The target is a lytic transglycosylase from Burkholderiales.

Target sequence: MDASVFLALALACAPQVHTHTAHALVSVESAFNPWAIGVVGGALVRQPRHRAEALATARALQAAGWNFSVGLGQINVGNFERLGLTLDSAFEPCTNLTAMQSVLAECFDRARAPAATATATMTTTTPPPVDQTALRQALSCYYSGNFATGFRHGYVRKVVAAAGTASLVASRAIPPAQPKEKT

Starting binder sequence: MSEEALFFAGQLLISAPKPGESLEEWRERIERKIDRIARREKLSREEYQMLYDFLEDLEEELA

The two are predicted to dock like this:
């Protein structure tokens, strides 16, 4: 997907996620491939090249009972019901980015919960910016549903590196929803 | 390609080579799968040919 097209979609469909954060996340998740499919514990012969192949592949995976994630933000099928998604809608770039925003918002709100804030305050003499700590925790939660596995597997480091030398920029007003899980 | 033919093409895309399987062994396994699908679903000659064309595309990707 072209960079200018992606920027326009991110601003329109995921406005609560800063564009640098959205760009870094999507680059790691799908390399900006709106047809990308990630299979837990398996592999495809190749990635789908267009929407028709992506839908056919996803339907075959679903019928065979696979766990998989789809599209620009790699939204996991286990999250579809609570996000109001179908296989068809989840491959729509705008819909996928809106779902990405929702999952990241849930994870960010969980990372900012009073228990997490109190722990960070108690452990430092000069508390780090809460938004940066919470954003990195939210990235781990986006990856795995917990605040540990995304650090241990190097996912958080990979997303931070994809953002370049600048720190990730936190987005505000992200409402809660359920996190996804992937490999 | 028809929606039914696309569904069966998806069945091929998810059928990656097994560990230790040669490309020739993989192609033979997929050819048998296409033949089973064609017989079971009573595919037209055109649909059968479309699956074989798709198999050749997949084989080229793996080569």
């Amino acid at each position: 997907m072209d960079a200018s097209v992606f920027l326009a979609l991110a601003l329109a469909c995921a406005p609560q996620v800063h564009t640098h954060t959205a760009h870094a996340l999507v680059s790691v998740e799908s390399a900006f491939n709106p047809w990308a499919i990630g299979v837990v514990g398996g592999a495809l012969v190749r990635q789908p090249r267009h929407r028709a192949e992506a839908l056919a592949t996803a339907r075959a995976l679903q019928a065979a009972g696979w766990n998989f994630s789809v599209g620009l933000g790699q939204i996991n099928v286990g999250n579809f019901e609570r996000l109001g998604l179908t296989l068809d809608s989840a491959f729509e770039p705008c819909t996928n980015l809106t779902a990405m925003q929702s999952v990241l918002a849930e994870c960010f709100d969980r990372a900012r919960a009073p228990a997490a804030t109190a722990t960070a305050t108690m452990t430092t003499t000069t508390p780090p910016p809460v938004d940066q700590t919470a954003l990195r925790q939210a990235l781990s939660c986006y990856y795995s549903g917990n605040f540990a596995t995304g650090f241990r597997h190097g996912y958080v480091r990979k997303v931070v590196a994809a953002a370049g030398t600048a720190s990730l920029v936190a987005s505000r007003a992200i409402p809660p929803a359920q996190p996804k899980e992937k490999t | 390609m028809s929606e039914e033919a696309l569904f069966f093409a998806g069945q091929l895309l998810i059928s990656a080579p097994k560990p230790g399987e040669s490309l020739e062994e993989w192609r033979e396994r997929i050819e048998r799968k296409i033949d089973r699908i064609a017989r079971r679903e009573k595919l037209s000659r055109e649909e059968y040919q479309m699956l074989y064309d798709f198999l050749e595309d997949l084989e080229e990707e793996l080569a």

All the structures and binding effects that follow are computed predictions, and none has been measured.

We begin with L12H+L58F+E61Q, which gives a large predicted loss against the starting binder, our initial reference. In that reference, L12 on helix 1 only grazes target V45. On helix 3, L58 rests against target V45 and R46, while E61 lies along target R46 and forms a salt bridge with R49. The mutant cannot be placed reliably on the target. Glutamine removes the charge behind that bridge and phenylalanine may crowd its site, but we cannot separate their effects from the histidine's.

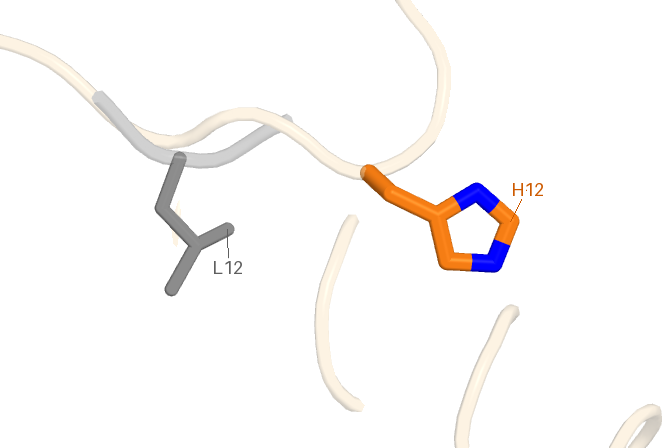
L12H is overlaid on the reference pose, with the old side chain gray and the new one orange; target residues, blue in these close-ups, are here too distant to appear. Here and below, any dashes link polar atoms that lie close in one sampled model; the description keeps to bonds found in a majority of the models.

F7Q+A16M+D57E is predicted to be severely damaging. Beforehand, binder F7 leans on target R59, loop residue A16 brushes target A43, L44 and V45, and binder D57 pairs with target R46 and R49. Afterwards, no dependable binding pose emerges. Glutamate keeps the charge but moves it farther out, methionine needs more room than alanine, and glutamine gives up an aromatic surface. Any of these could contribute.

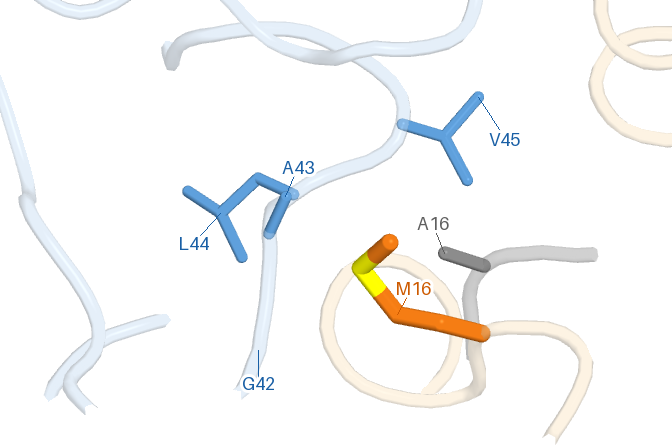
Binder mutation A16M is shown with target G42, A43, L44 and V45.

With L12F+L13I+I14W, the modelled interface deteriorates sharply. In the reference, L13 on helix 1 makes a backbone-to-backbone hydrogen bond with target V45 and nestles against target R46 and T57. Its neighbour I14 covers a hydrophobic patch formed by target L44, A60 and L61. All the replacements are hydrophobic, yet the binder's placement becomes uncertain, which suggests that size and branching matter here too.

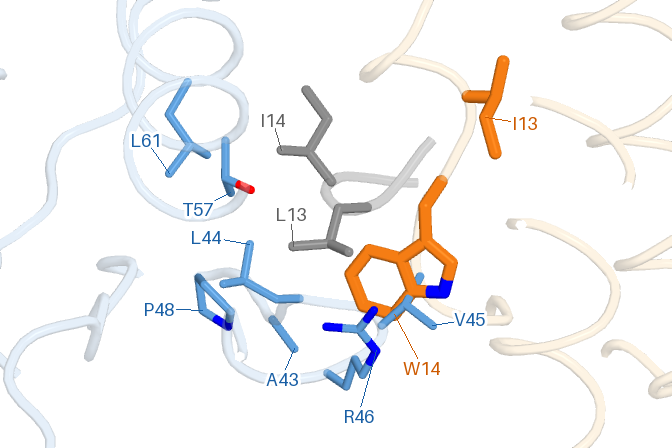
I14W and L13I are overlaid on the reference pose beside target A43, L44, V45, R46, P48, T57 and L61.

F7Y+L13F brings a heavy predicted loss. Tyrosine adds a hydroxyl to the ring that meets target R59, while phenylalanine puts a broad, rigid ring where leucine fits against target R46 and T57. That ring might disturb the backbone hydrogen bond to target V45, although there is no trustworthy pose in which to check.

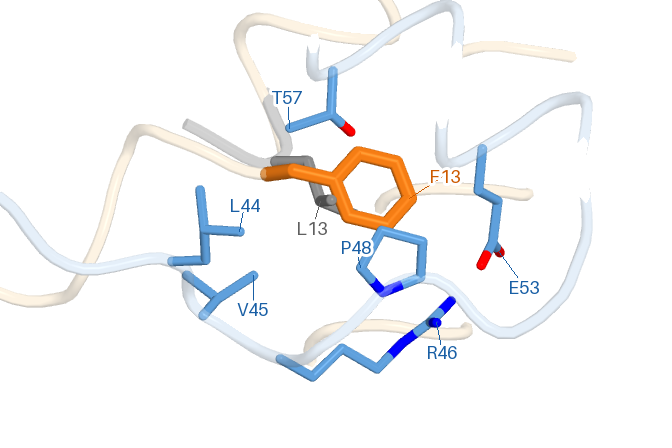
L13F is shown among target L44, V45, R46, P48, E53 and T57.

F7Y+L13G+E56D is predicted to weaken binding greatly, and the complex has no well-defined arrangement. Binder E56, on helix 3, has no lasting target contact to lose. Glycine at position 13, however, removes the side chain that meets target R46 and T57, and may loosen the backbone that bonds to V45. That is a plausible cause, though it is not tested alone.

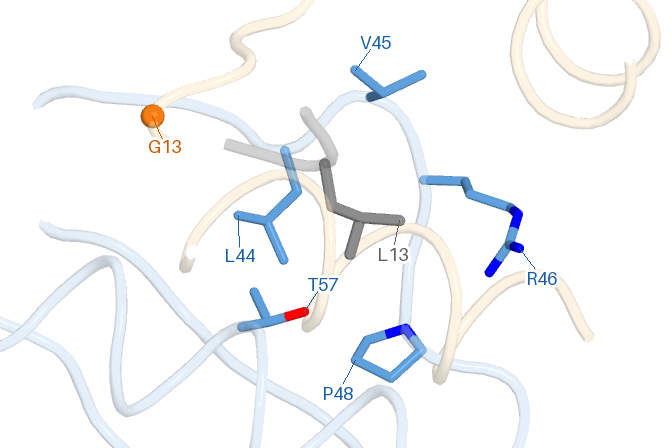
L13G is overlaid on the reference pose with target L44, V45, R46, P48 and T57.

For Q11L+E61K, the prediction is a large loss. Binder Q11 only skims target A60, whereas binder E61 forms the salt bridge with target R49 and lies against R46. Lysine would bring a positive charge up to both arginines. Repulsion is therefore a reasonable explanation for the lack of a convincing pose, with the leucine's share unknown.

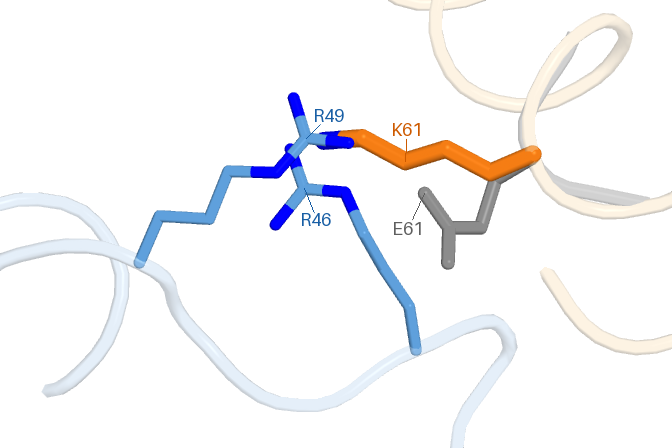
E61K is overlaid on the reference pose next to target R46 and R49.

Q11P+L13F makes the modelled interface far worse, leaving the binder without a reliable position. Proline lacks the amide hydrogen that a helix uses for hydrogen bonding, so it could distort helix 1 near target A60. Phenylalanine again replaces the leucine seated against target R46 and T57. The starting binder is still our reference.

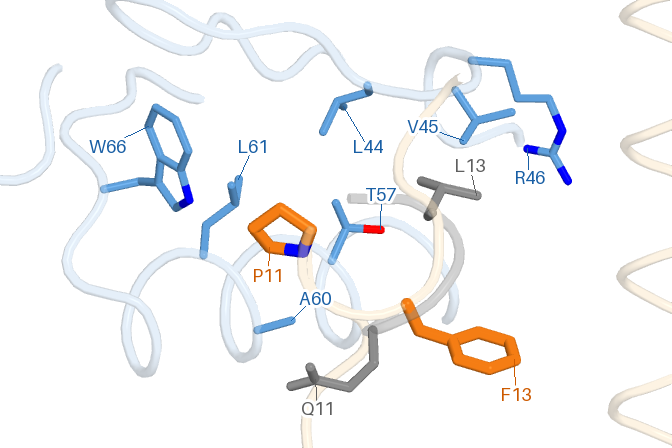
L13F and Q11P are overlaid on the reference pose with target L44, V45, R46, T57, A60, L61 and W66.

S15M is predicted to be advantageous. Position 15 lies in the loop after helix 1, and both serine and methionine make only glancing contact with target V45. The new contact is elsewhere, as binder L13 now also reaches target E53. Perhaps methionine shifts the loop and seats the end of the helix better. We carry S15M forward in a new reference.

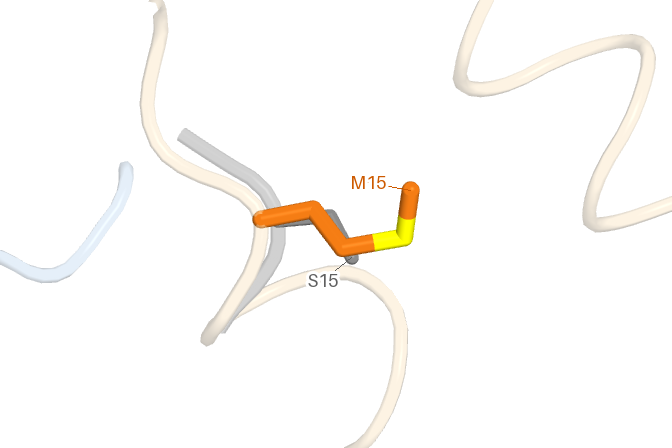
S15M is shown in close-up, with no target residue near enough to draw.

A16G gives a predicted loss. In the current reference, this loop alanine sits against target A43 and L44, whereas glycine merely brushes target V45. Binder L6 and F7 gain contacts with target A56 and A60 respectively, but binder I14 loses target A60, W26 loses V45, and L58 loses R46. The alanine methyl seems to help anchor the loop, and without it the binder may settle differently.

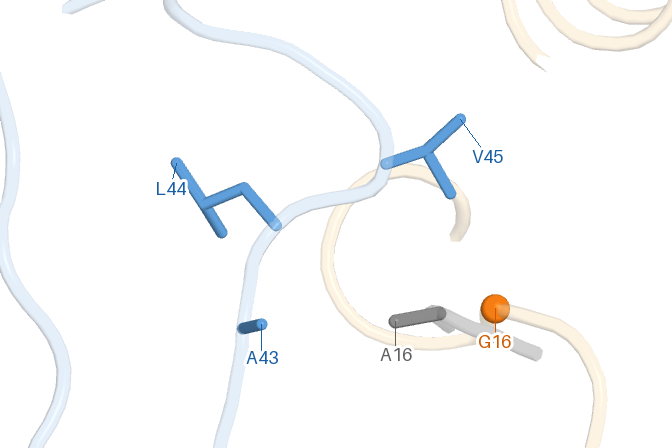
A16G is shown beside target A43, L44 and V45.

With A16G+K33E, the predicted loss is large. Glycine again gives up target A43 and L44. Binder L6 and F7 pick up contacts, while L13, I14 and W26 lose target E53, A60 and V45 respectively. Since glycine alone does less harm, K33E appears to add a cost. Position 33, on helix 2, has no persistent target contact with either charge, so the effect may be indirect.

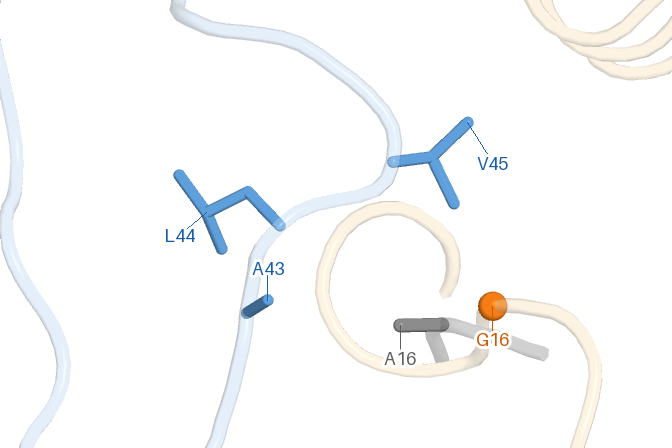
The A16G mutation of this design appears with target A43, L44 and V45.

F7Y+G10A+A16G is predicted to be strongly damaging. On helix 1, F7 in the reference only grazes target A56, and G10 lightly touches target A56, T57 and A60. Now Y7 rests on target A60 and A10 presses against A56 and T57, while G16 again lets go of A43 and L44. The extra contact does not rescue the design. One possibility is that a methyl at position 10 hinders the close approach of the binder and target helices.

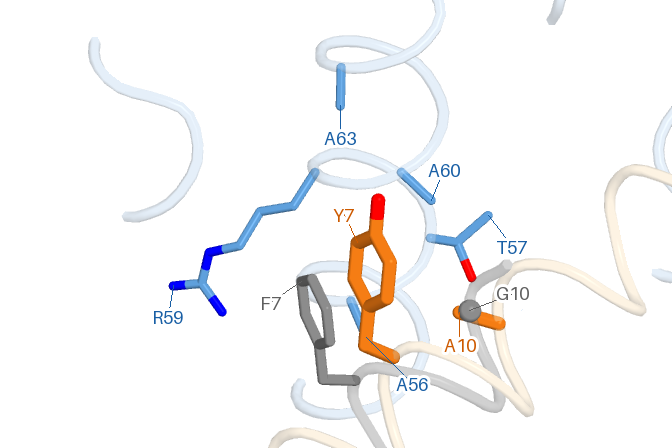
G10A and F7Y are shown with target A56, T57, R59, A60 and A63.

The modelled interface deteriorates badly with I14L+A16I+E61Q, and no credible pose remains. Leucine reshapes the side chain covering target L44, A60 and L61, isoleucine adds bulk against target A43 and L44, and glutamine removes the charge paired with target R49. Each mutation alters an existing contact, so we cannot single one out.

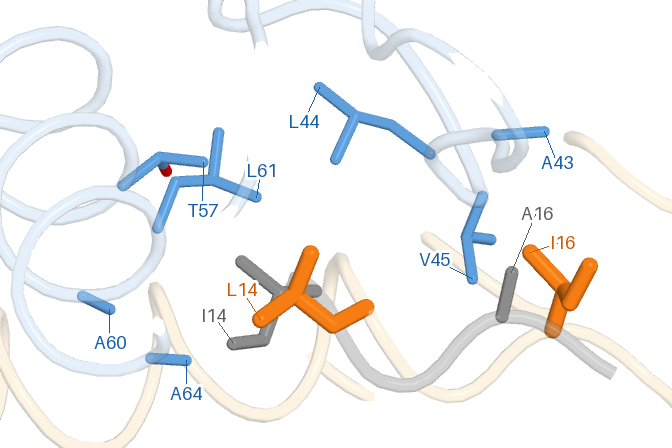
I14L and A16I are shown with target A43, L44, V45, T57, A60, L61 and A64.

L6A+L13W is predicted to weaken binding substantially. In the reference, L6 on helix 1 lies against target A52 and E53, and L13 fits among target R46, E53 and T57. Alanine shortens the first side chain, and tryptophan may be too large to stand in for the second. The mutant's placement is too uncertain to tell us more.

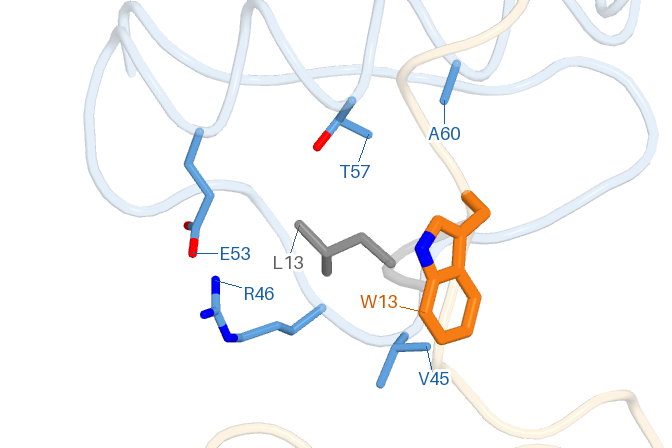
L13W is overlaid on the reference pose with target V45, R46, E53, T57 and A60.

F7Y on its own is predicted to be tolerated, with essentially no change. Either ring only skims target A56, so the hydroxyl seems to have little to gain or disturb. This suggests that the earlier losses involving F7Y owe more to its companion mutations. The reference keeps F7.

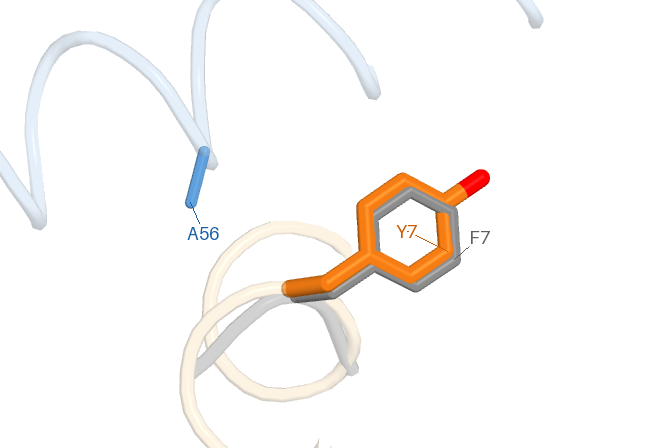
F7Y is shown next to target A56.

L13V+L62M produces a steep predicted loss and no reliable complex. Valine is shorter than leucine and branches closer to the backbone, so it may fill the space by target R46, E53 and T57 poorly. Methionine also changes the helix 3 residue that rests on target V45, leaving the cause unresolved.

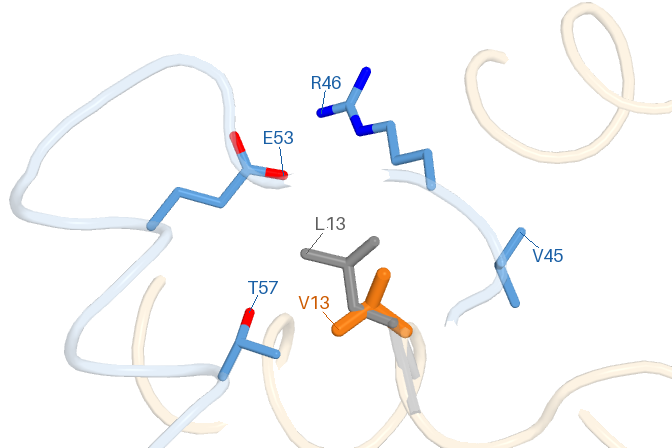
L13V is shown with target V45, R46, E53 and T57.

With E4K+D53E, the modelled interface improves. Neither binder position, on helices 1 and 3 respectively, has a sustained target contact before or after, so the contacts do not explain the gain. Glutamate generally suits a helix better than aspartate, and lysine changes the charge distribution, but these are only possible reasons. Both mutations join S15M in the reference.

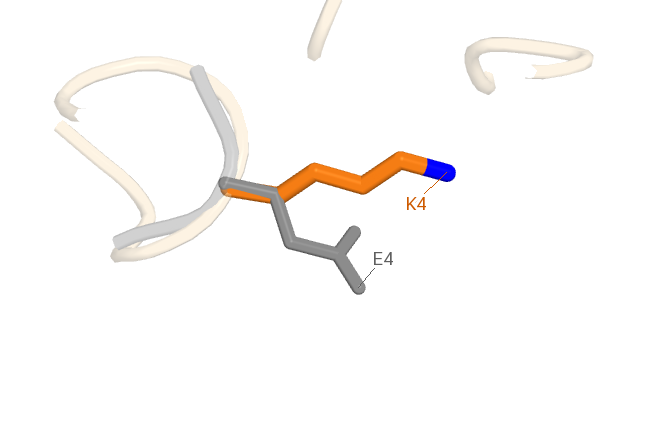
E4K is shown in close-up, with no target residue within drawing distance.

G10A+W26L+R36E is predicted to be highly damaging. Binder A10 presses on target A56, where glycine made only light contact. On helix 2, leucine loses the contact that W26 made with target V45, and position 36 has no stable target contact either way. Binder E61 gains a salt bridge to target R46, but binder D57 loses its bridges to R46 and R49, and L13 loses target T57. Added bulk at position 10 and lost bulk at 26 could each shift the binder.

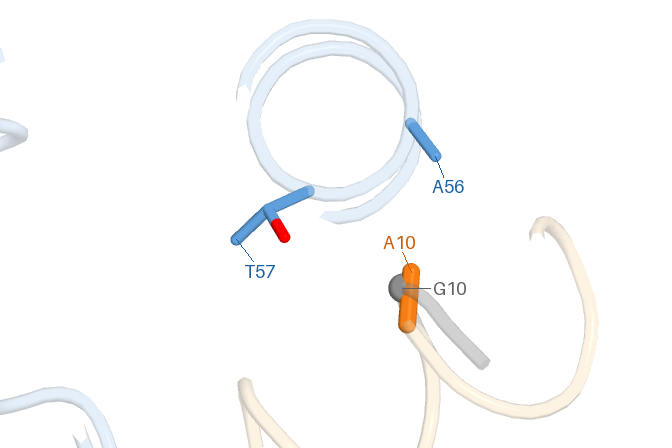
G10A is shown with target A56 and T57.

F7Y+M50E+Y52R gives a predicted gain. Binder Y7 grazes target A56 just as phenylalanine did, and binder positions 50 and 52, on helix 3, form no lasting target contact in either version. F7Y alone was neutral on the earlier reference, which hints at a role for the helix 3 changes, though the contacts offer no explanation. All three mutations are kept.

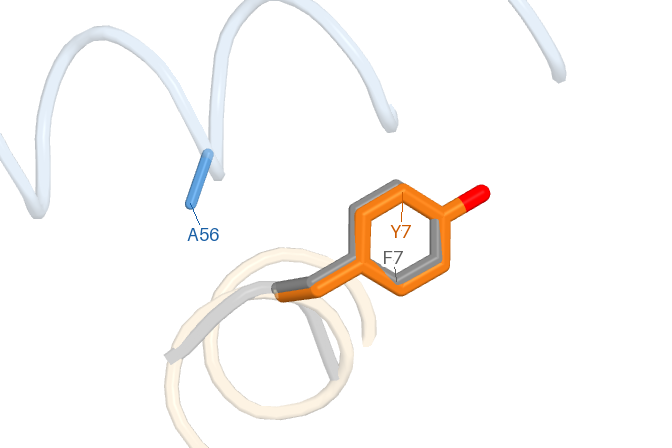
The F7Y mutation of this design appears beside target A56.

That makes the best design overall E4K+F7Y+S15M+M50E+Y52R+D53E. It is predicted to bind far better than the starting binder, and its interface is modelled with confidence.

Final binder sequence: MSEKALYFAGQLLIMAPKPGESLEEWRERIERKIDRIARREKLSREEYQELREFLEDLEEELA

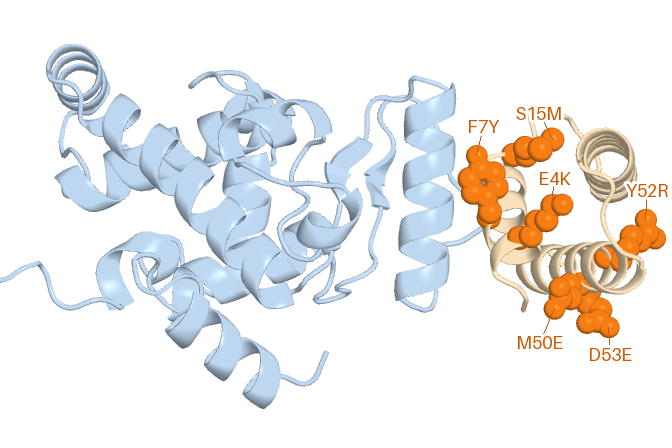
The whole final complex is shown with the target pale blue, the binder pale orange and the side chains that differ from the start as orange spheres.

So what does this target want from a binder? The predictions favor a closely fitted hydrophobic surface against the target's A43 to R46 loop and the adjoining helix. Binder L13 supplies the backbone hydrogen bond to target V45 and fits against R46 and T57, while binder I14 covers target L44, A60 and L61. Around them, the favored binder residues are leucine at 6 against target A52 and E53, a small alanine at 16 against target A43, and the large hydrophobic W26, L58 and L62 around target V45. The predictions also favor acidic side chains at binder positions 57 and 61, facing target R46 and R49.

They argue against glycine at binder position 16. Every design that replaces L13 or I14, adds a methyl at 10, shrinks W26 or removes the negative charge at 61 also fares much worse, although those mutations always come with others. The predicted gains come from positions that touch the target lightly or have no steady contact with it, though changes there can also cost. Overall, the predictions favor preserving the central contacts and varying the residues around them.